Substitutions in a minibinder designed against a ribonuclease P protein

The target is the ribonuclease P protein component of a Parachlamydiaceae bacterium.

Target sequence: MIFSFPKAVRLRSRRDYKRMAKHFSRHEGNFLIIDEKISRLPEIRLGITVTKRFGDAHHRNRLKRIVREAFRLCYADLRKGIDINVRPLVKARLATVLEIQSELKKFFGS

Starting minibinder sequence: MLKLIYEKEVKDPDEAADVFEDIIEELKKNADEEEKAFLEEVQEVFQSFVGFLEDEALIFDVEAGGKEYEIVVSHKDGIYTIQVYQ

Predicted complex (target, then binder):
């Protein structure tokens, strides 16, 4: 009944992919690729996706910790009404909390 | 009539991204350069969307080695299901 997928989106061609890409904005920094989507909620919500190709479990867990810490530290300064998903570039293995915070403020500072 | 050749359920978007990437890398083994470029674009689009996927499915039609595949990724009730059809 309601457990079937109410929406399925098929991507067949480059035009389909371009059309889909228009539903979000991508920001590319030195450390992170961040995709944003309008949510219209009175908050900014953070998602983090880190695959095995970034590094071992230690590196992946550390990356998540520093992104969450940076996000918490600058939350009040960030634009609201959006959801963001953060993915690391390889340079992020060595990034500090402050460097991540700086990129978040660069893309989403208000 | 496409046939299901692979299916996996995971509870974590990181694992879903890992599974999708593994599928793309497997397909690339028999892909020509044009097919590889498109598979890489598909991978990039999925990585952008996996964090936002909720109560919906994405269907990716791709080719590798001249063969057609569908990769279906859905997320419902905290479960990501990744399926490949040929």
């Amino acid at each position: 009944m309601i457990f079937s997928f109410p929406k399925a989106v098929r991507l067949r061609s480059r035009r389909d992919y371009k059309r889909m890409a228009k539903h979000f904005s991508r920001h590319e920094g030195n450390f992170l690729i961040i995709d944003e989507k309008i949510s219209r909620l009175p908050e900014i919500r953070l998602g983090i996706t880190v695959t095995k190709r970034f590094g071992d479990a230690h590196h992946r867990n550390r990356l998540k910790r520093i992104v969450r810490e940076a996000f918490r530290l600058c939350y009040a300064d960030l634009r609201k009404g959006i959801d963001i998903n953060v993915r690391p570039l390889v340079k992020a293995r060595l990034a500090t909390v402050l460097e991540i915070q700086s990129e978040l403020k660069k893309f989403f500072g208000s | 009539m496409l046939k299901l050749i692979y299916e996996k359920e995971v509870k974590d978007p990181d694992e879903a991204a890992d599974v999708f990437e593994d599928i793309i890398e497997e397909l690339k083994k028999n892909a020509d350069e044009e097919e590889k470029a498109f598979l890489e674009e598909v991978q990039e689009v999925f990585q952008s969307f996996v964090g936002f996927l909720e109560d919906e499915a994405l269907i990716f039609d791709v080719e590798a080695g001249g063969k057609e595949y569908e990769i279906v990724v859905s997320h419902k009730d905290g479960i990501y299901t990744i399926q490949v059809y040929q």

All structures and outcomes described here are computed estimates of the interface, and none has been tested in the laboratory.

The first trial introduces E21M, E41V and E56D into the starting design, and the combination is predicted to be harmless. Met21 in the binder's first helix still touches target Arg53 but cannot keep the salt bridge, while Val41 in the second helix trades a bridge to target Arg14 for contact with Tyr17. On the second strand, Asp56 replaces a bridge to target Lys7 with hydrogen bonds to the backbone of Phe5 and Lys7. The new contacts may offset the lost charge pairs, and the starting design remains the current lead.

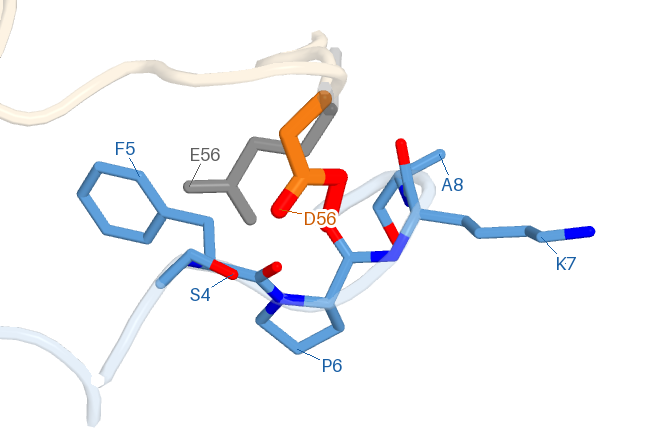
E56D beside target residues Ser4 to Ala8, with the old side chain in gray, the new one in orange and the target in blue. Each close-up shows one of several predicted models, with close polar atoms joined by dashes; the text counts only contacts that most of the models share.

The second trial, E21V, F49R and K76M, leaves predicted binding about the same and is not retained. Binder Val21 stays against target Arg53 without a salt bridge, and Met76 on the third strand shifts from target Phe5 to Pro6. Binder Arg49 lies against target Met20 and Phe24 as the phenylalanine did, perhaps because its aliphatic stem can cover a hydrophobic surface.

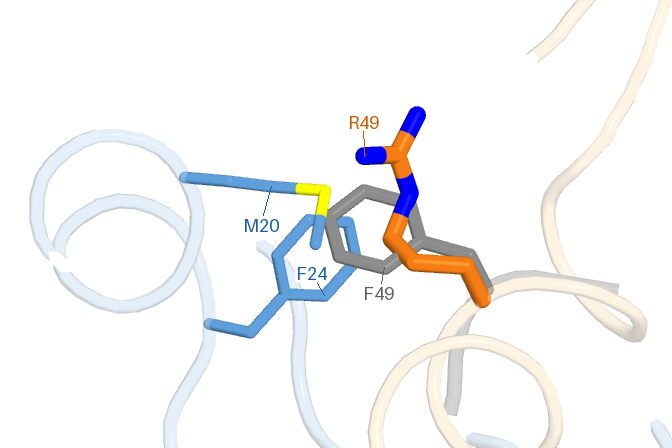
F49R with target Met20 and Phe24.

With D14N, D18S and D32S, the third trial yields neither a predicted gain nor a loss. In the first helix, Asn14 gives up the salt bridge to target Lys64 but hydrogen bonds to the backbone of Ile48 as well as Val50, a plausible compensation. Binder Ser18 keeps contact with target Lys52 but loses the bond to its backbone and the contact with Thr51. Loop position 32 has no stable partner before or after. The current lead is unchanged.

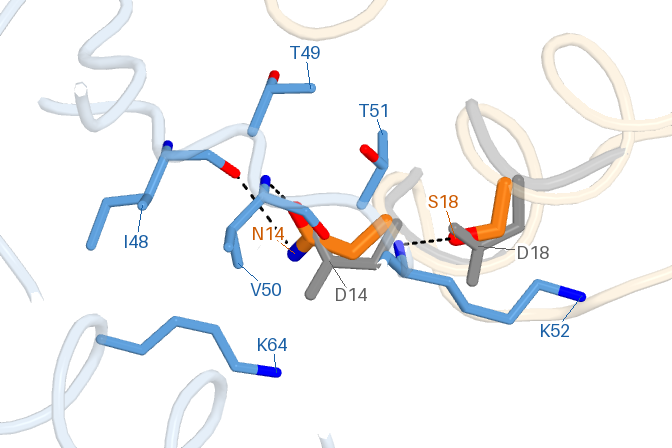
D14N and D18S with target Ile48 to Lys52 and Lys64.

The fourth trial tests D55N alone, which is predicted to be harmless and is not kept. Binder Asp55 only grazes target Phe5, Pro6 and Lys7, and the asparagine only grazes Lys7, so the charge here appears to contribute little.

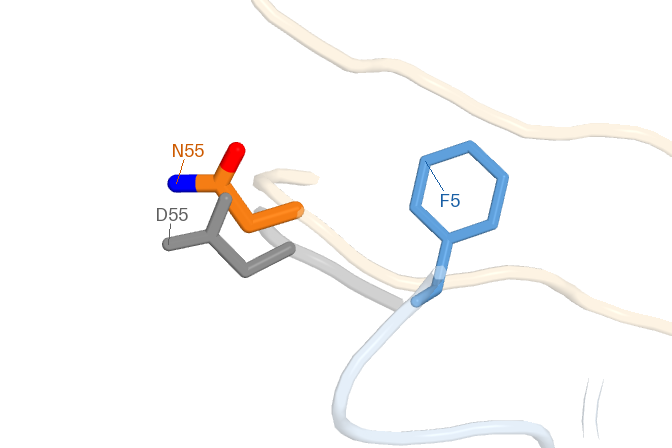
D55N near target Phe5.

The fifth trial combines E21R, E44K and F52H and is predicted to destabilize the complex severely. The binder can no longer be placed reliably, so only the old contacts offer clues. Binder Glu21 pairs with target Arg53 and Glu44 with Arg26 and Arg87, and reversing both charges probably brings repulsion. Histidine is also smaller and more polar than binder Phe52, which rests against target Asp35, Lys37, Asp83, Ile84 and Asn85. The blame cannot be divided, and all three substitutions are discarded.

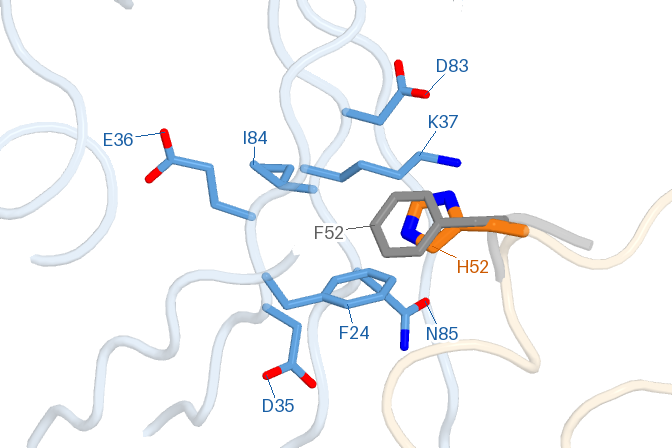
F52H with target Phe24, Asp35 to Lys37 and Asp83 to Asn85.

In the sixth trial, D18H, Q47W and K76Y produce a predicted loss and are set aside. Binder His18 keeps the aspartate's contacts and adds a hydrogen bond to the backbone of target Val50, while Tyr76 covers target Pro6 as well as Phe5. Trp47 in the second helix reaches target Thr51 but forfeits the glutamine's hydrogen bond to Arg87. Binder Lys28 also comes near target Arg53. That repulsion and the loss of an acid beside a basic surface may matter, although the contacts give no clear explanation.

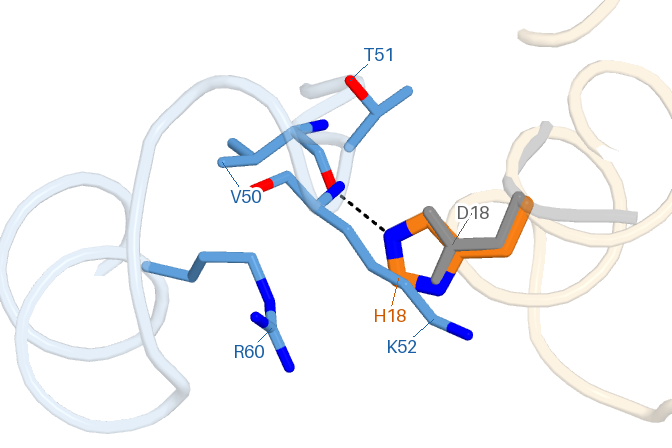
D18H with target Val50, Thr51, Lys52 and Arg60.

E44F, Q47H and D61P, the seventh trial, are together predicted to be harmful and are also dropped. The model finds no dependable binding arrangement. Phenylalanine cannot form the salt bridges of binder Glu44, and histidine may not reproduce the bond from Gln47 to target Arg87. Binder Asp61 bridges target Arg10 and Arg12 and pairs through its backbone with Leu11. Proline, which has neither a charge nor an amide hydrogen, could disrupt both interactions.

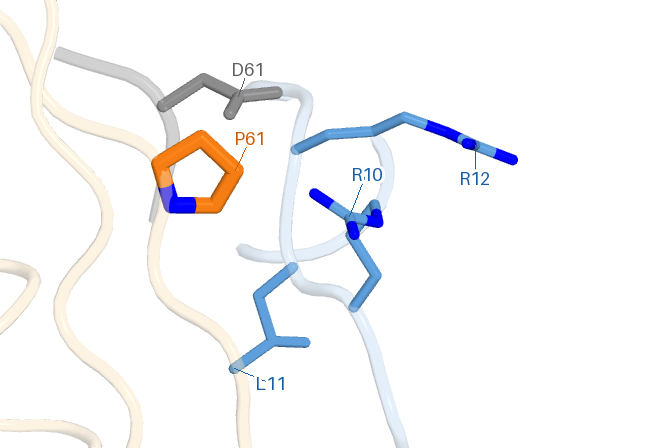
D61P with target Arg10, Leu11 and Arg12.

The eighth trial makes Q47E, H75F and K76S, with no appreciable predicted effect. Binder Glu47 replaces the hydrogen bond to target Arg87 with salt bridges to Arg87 and Arg53. On the third strand, position 75 remains marginal to target Phe5, and Ser76 still touches it. Additional charge pairs do not guarantee a gain, possibly because water competes for them, and the current lead stands.

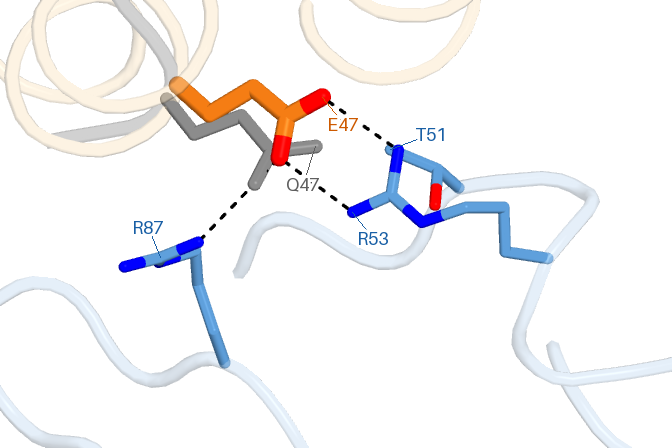
Q47E with target Thr51, Arg53 and Arg87.

The ninth trial, D55S, L58V and K76E, is predicted to be harmless but is not adopted. Binder Ser55 and Glu76 make no lasting contact, whereas Val58 meets target Leu11 where the leucine only brushed Val9 and Met20. Binder Glu56 loses target Lys7, and Phe49 loses target Met20. The side chains facing the target's N-terminal segment seem to allow considerable latitude.

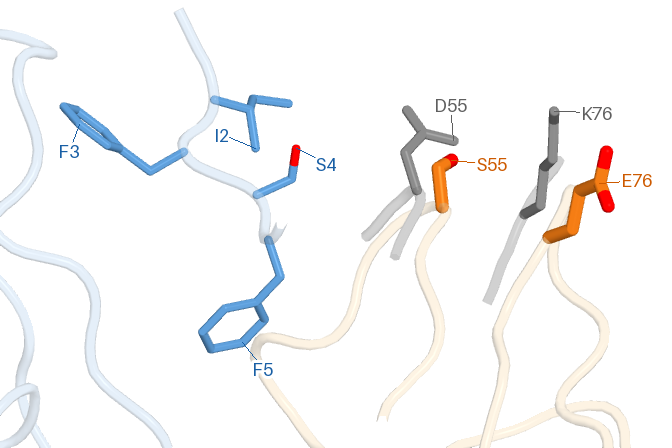
K76E and D55S with target Ile2 to Phe5.

D18E, F38Y and V42R follow in the tenth trial and are predicted to destabilize the complex. Binder Glu18 reaches target Arg60 but loses the bond to the Lys52 backbone, and Asp14 loses its bond to the target Val50 backbone. In the second helix, Tyr38 no longer makes the phenylalanine's contacts with target Arg14 and Tyr17, while Arg42 hydrogen bonds to target Tyr17 and the Arg12 backbone. The new polar contacts may be poor compensation for the lost packing and backbone bonds. None of these substitutions is kept.

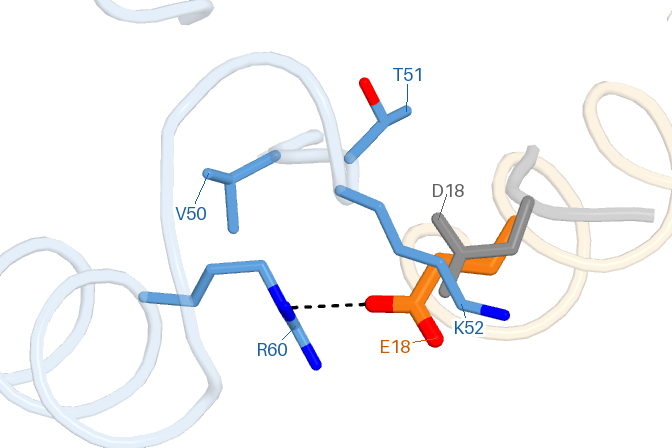
D18E with target Val50, Thr51, Lys52 and Arg60.

For the eleventh trial, E21N, F52W and D61Q, the predicted outcome is neutral, leaving the current lead in place. Binder Asn21 largely disengages from target Arg53. Trp52 fills the phenylalanine's site and also touches target Phe24 and Glu36. Binder Gln61 turns the salt bridges with target Arg10 and Arg12 into hydrogen bonds and preserves the backbone pairing with Leu11. Set beside the proline variant, this suggests that the pairing matters more than the charge.

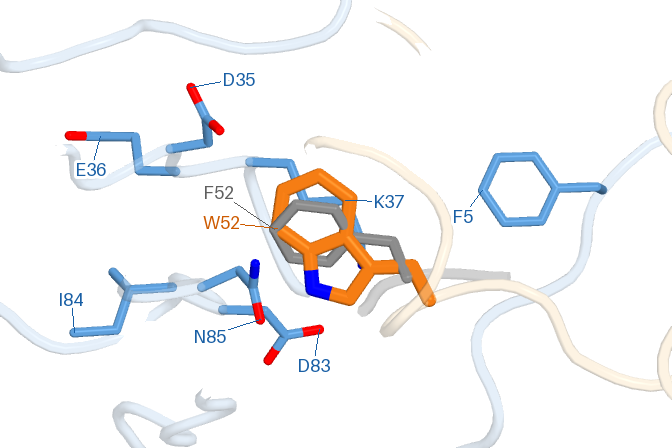
F52W with target Phe5, Asp35 to Lys37 and Asp83 to Asn85.

The twelfth trial isolates Q47L, which is predicted to be harmless and goes no further. The leucine still lies against target Arg87 without hydrogen bonding to it. That bond therefore seems dispensable, and its absence alone is unlikely to explain the loss in the trial containing Q47W.

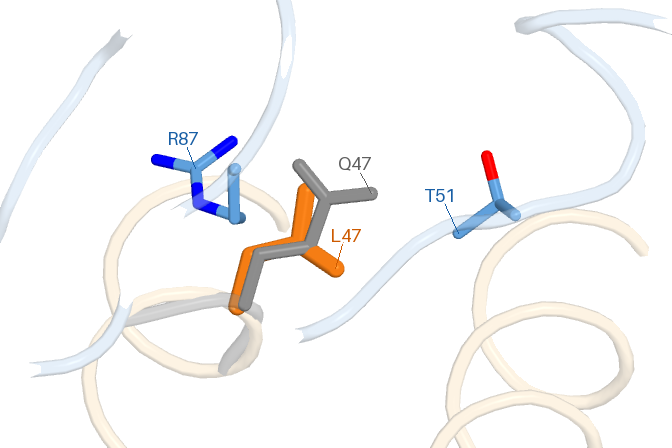
Q47L with target Thr51 and Arg87.

In the thirteenth trial, D14N, E25D and V45I bring a predicted gain, and this design becomes the current lead. Binder Asn14 again bonds to the backbone of target Ile48 and Val50, and the larger Ile45 keeps the valine's contact with target Tyr17. In the first helix, Asp25 forms a salt bridge with target Arg53, which the glutamate scarcely reached. Binder Glu40 also bridges Arg53 and Glu21 bonds to its backbone, although Lys28 brings a like charge nearby. Since D14N also appeared in a neutral trial, the acidic cluster is an attractive explanation, but no substitution is isolated.

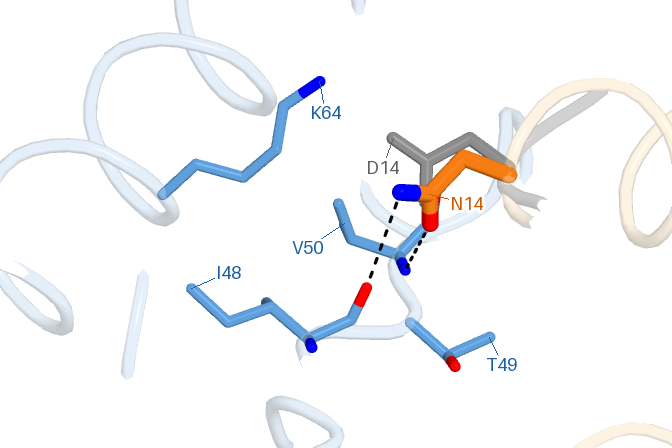
D14N with target Ile48, Thr49, Val50 and Lys64.

A17S, applied to this new lead in the fourteenth trial, is predicted to be harmful and is rejected. Both residues make only glancing contact with target Thr49 and Thr51. However, binder Asp18 loses target Thr51, Glu21 loses its bond to the Arg53 backbone, and Glu40 loses its bridge to Arg53. Serine favors a helix less than alanine does, and may disturb the first helix enough to loosen these contacts.

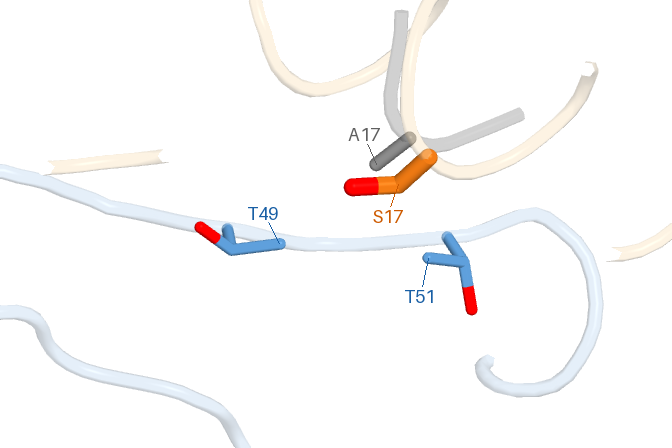
A17S with target Thr49 and Thr51.

The fifteenth trial, F52A, gives a predicted loss and is not carried forward. In the current lead, the ring touches target Phe24, Asp35, Lys37, Asp83, Ile84 and Asn85, and alanine holds none of them. Given that tryptophan is tolerated and histidine appears in a severely destabilized design, the site seems to require a large, mostly nonpolar ring.

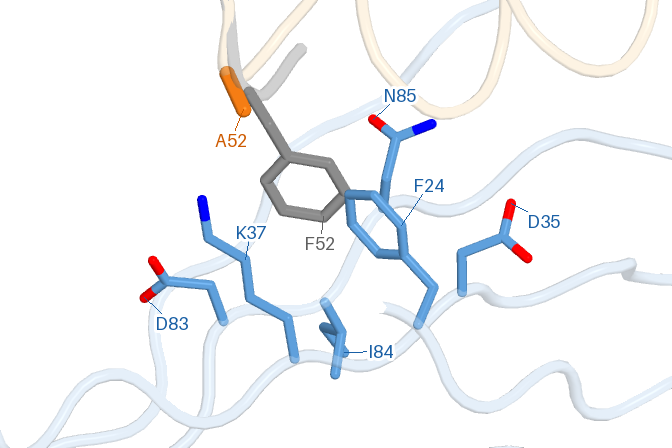
F52A with target Phe24, Asp35, Lys37 and Asp83 to Asn85.

The sixteenth trial combines P13N, Q43Y and S48R, which are predicted to be helpful and pass into the current lead. Where proline had no steady partner, binder Asn13 hydrogen bonds to target Thr49 and the Ile48 backbone. In the second helix, Tyr43 rests against target Arg53, which the glutamine hardly met, and bonds to Thr51. Binder Arg48 exchanges the serine's hydrogen bonds to target Arg26 and Asp35 for a salt bridge with Asp35, and its backbone bonds to Asn85. Together these appear to outweigh the proximity of Arg48 to target Arg26 and the loss of the links from binder Glu44 to Arg26 and from Gln47 to Arg87.

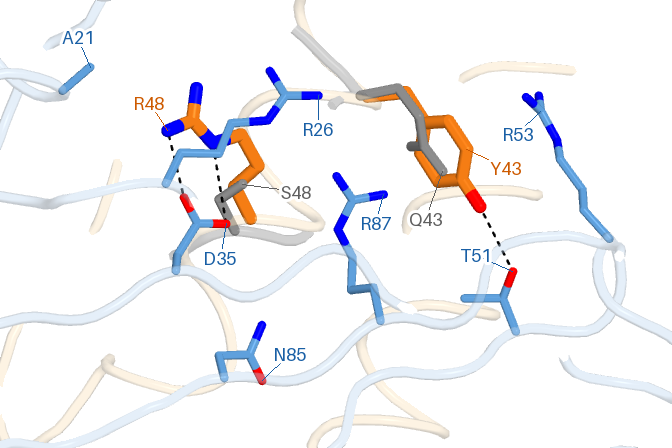
S48R and Q43Y with target Ala21, Arg26, Asp35, Thr51, Arg53, Asn85 and Arg87.

The seventeenth trial makes G51F alone, which is predicted to stabilize the complex and is kept. The glycine in the second helix only skirts target Thr49 and Asn85, whereas the phenylalanine lies against Leu46, Gly47, Ile84 and Asn85. The ring probably fills an empty space over these target strands and buries nonpolar surface.

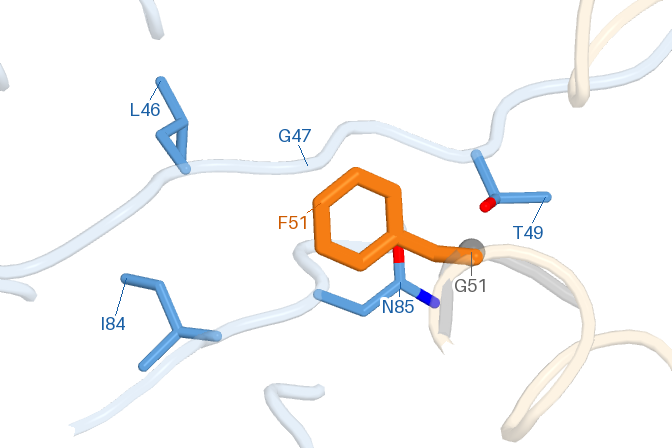
G51F with target Leu46, Gly47, Thr49, Ile84 and Asn85.

The best design overall carries P13N, D14N, E25D, Q43Y, V45I, S48R and G51F. Its interface is modelled with confidence and represents a large predicted gain over the start.

Final minibinder sequence: MLKLIYEKEVKDNNEAADVFEDIIDELKKNADEEEKAFLEEVYEIFQRFVFFLEDEALIFDVEAGGKEYEIVVSHKDGIYTIQVYQ

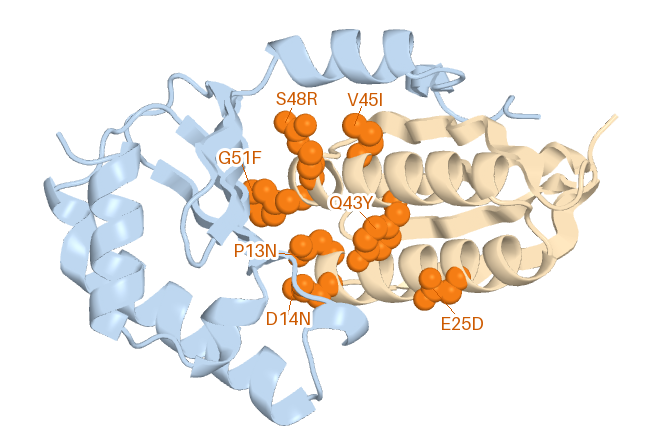
The final complex, with the target in pale blue, the binder in pale orange and the side chains that differ from the start as orange spheres.

Against this target, the predictions favor large aromatic residues at binder positions 51 and 52, over the strands around target Ile84 and Asn85. Binder Phe38, Val42 and Ile45 supply nonpolar cover for target Tyr17. The binder's second strand pairs with the backbone of target Lys7, Val9 and Leu11, with aspartate or glutamine at position 61 serving the nearby arginines.

The polar contacts are supported mainly in combination. The favored design has asparagines at binder positions 13 and 14 for target Ile48 to Val50, Asp18 for the Lys52 backbone, and Arg48 for target Asp35. Binder Glu21, Asp25, Glu40 and Tyr43 surround target Arg53, and Glu44 faces Arg87. Binder positions 55 and 76 appear permissive, and position 47 accepts leucine or glutamate. The predictions argue directly against alanine at binder position 52 and serine at 17. Less conclusively, they disfavor proline in the pairing strand, removal of the acid at 44, larger residues at 18 and reversed charges opposite the target's arginines.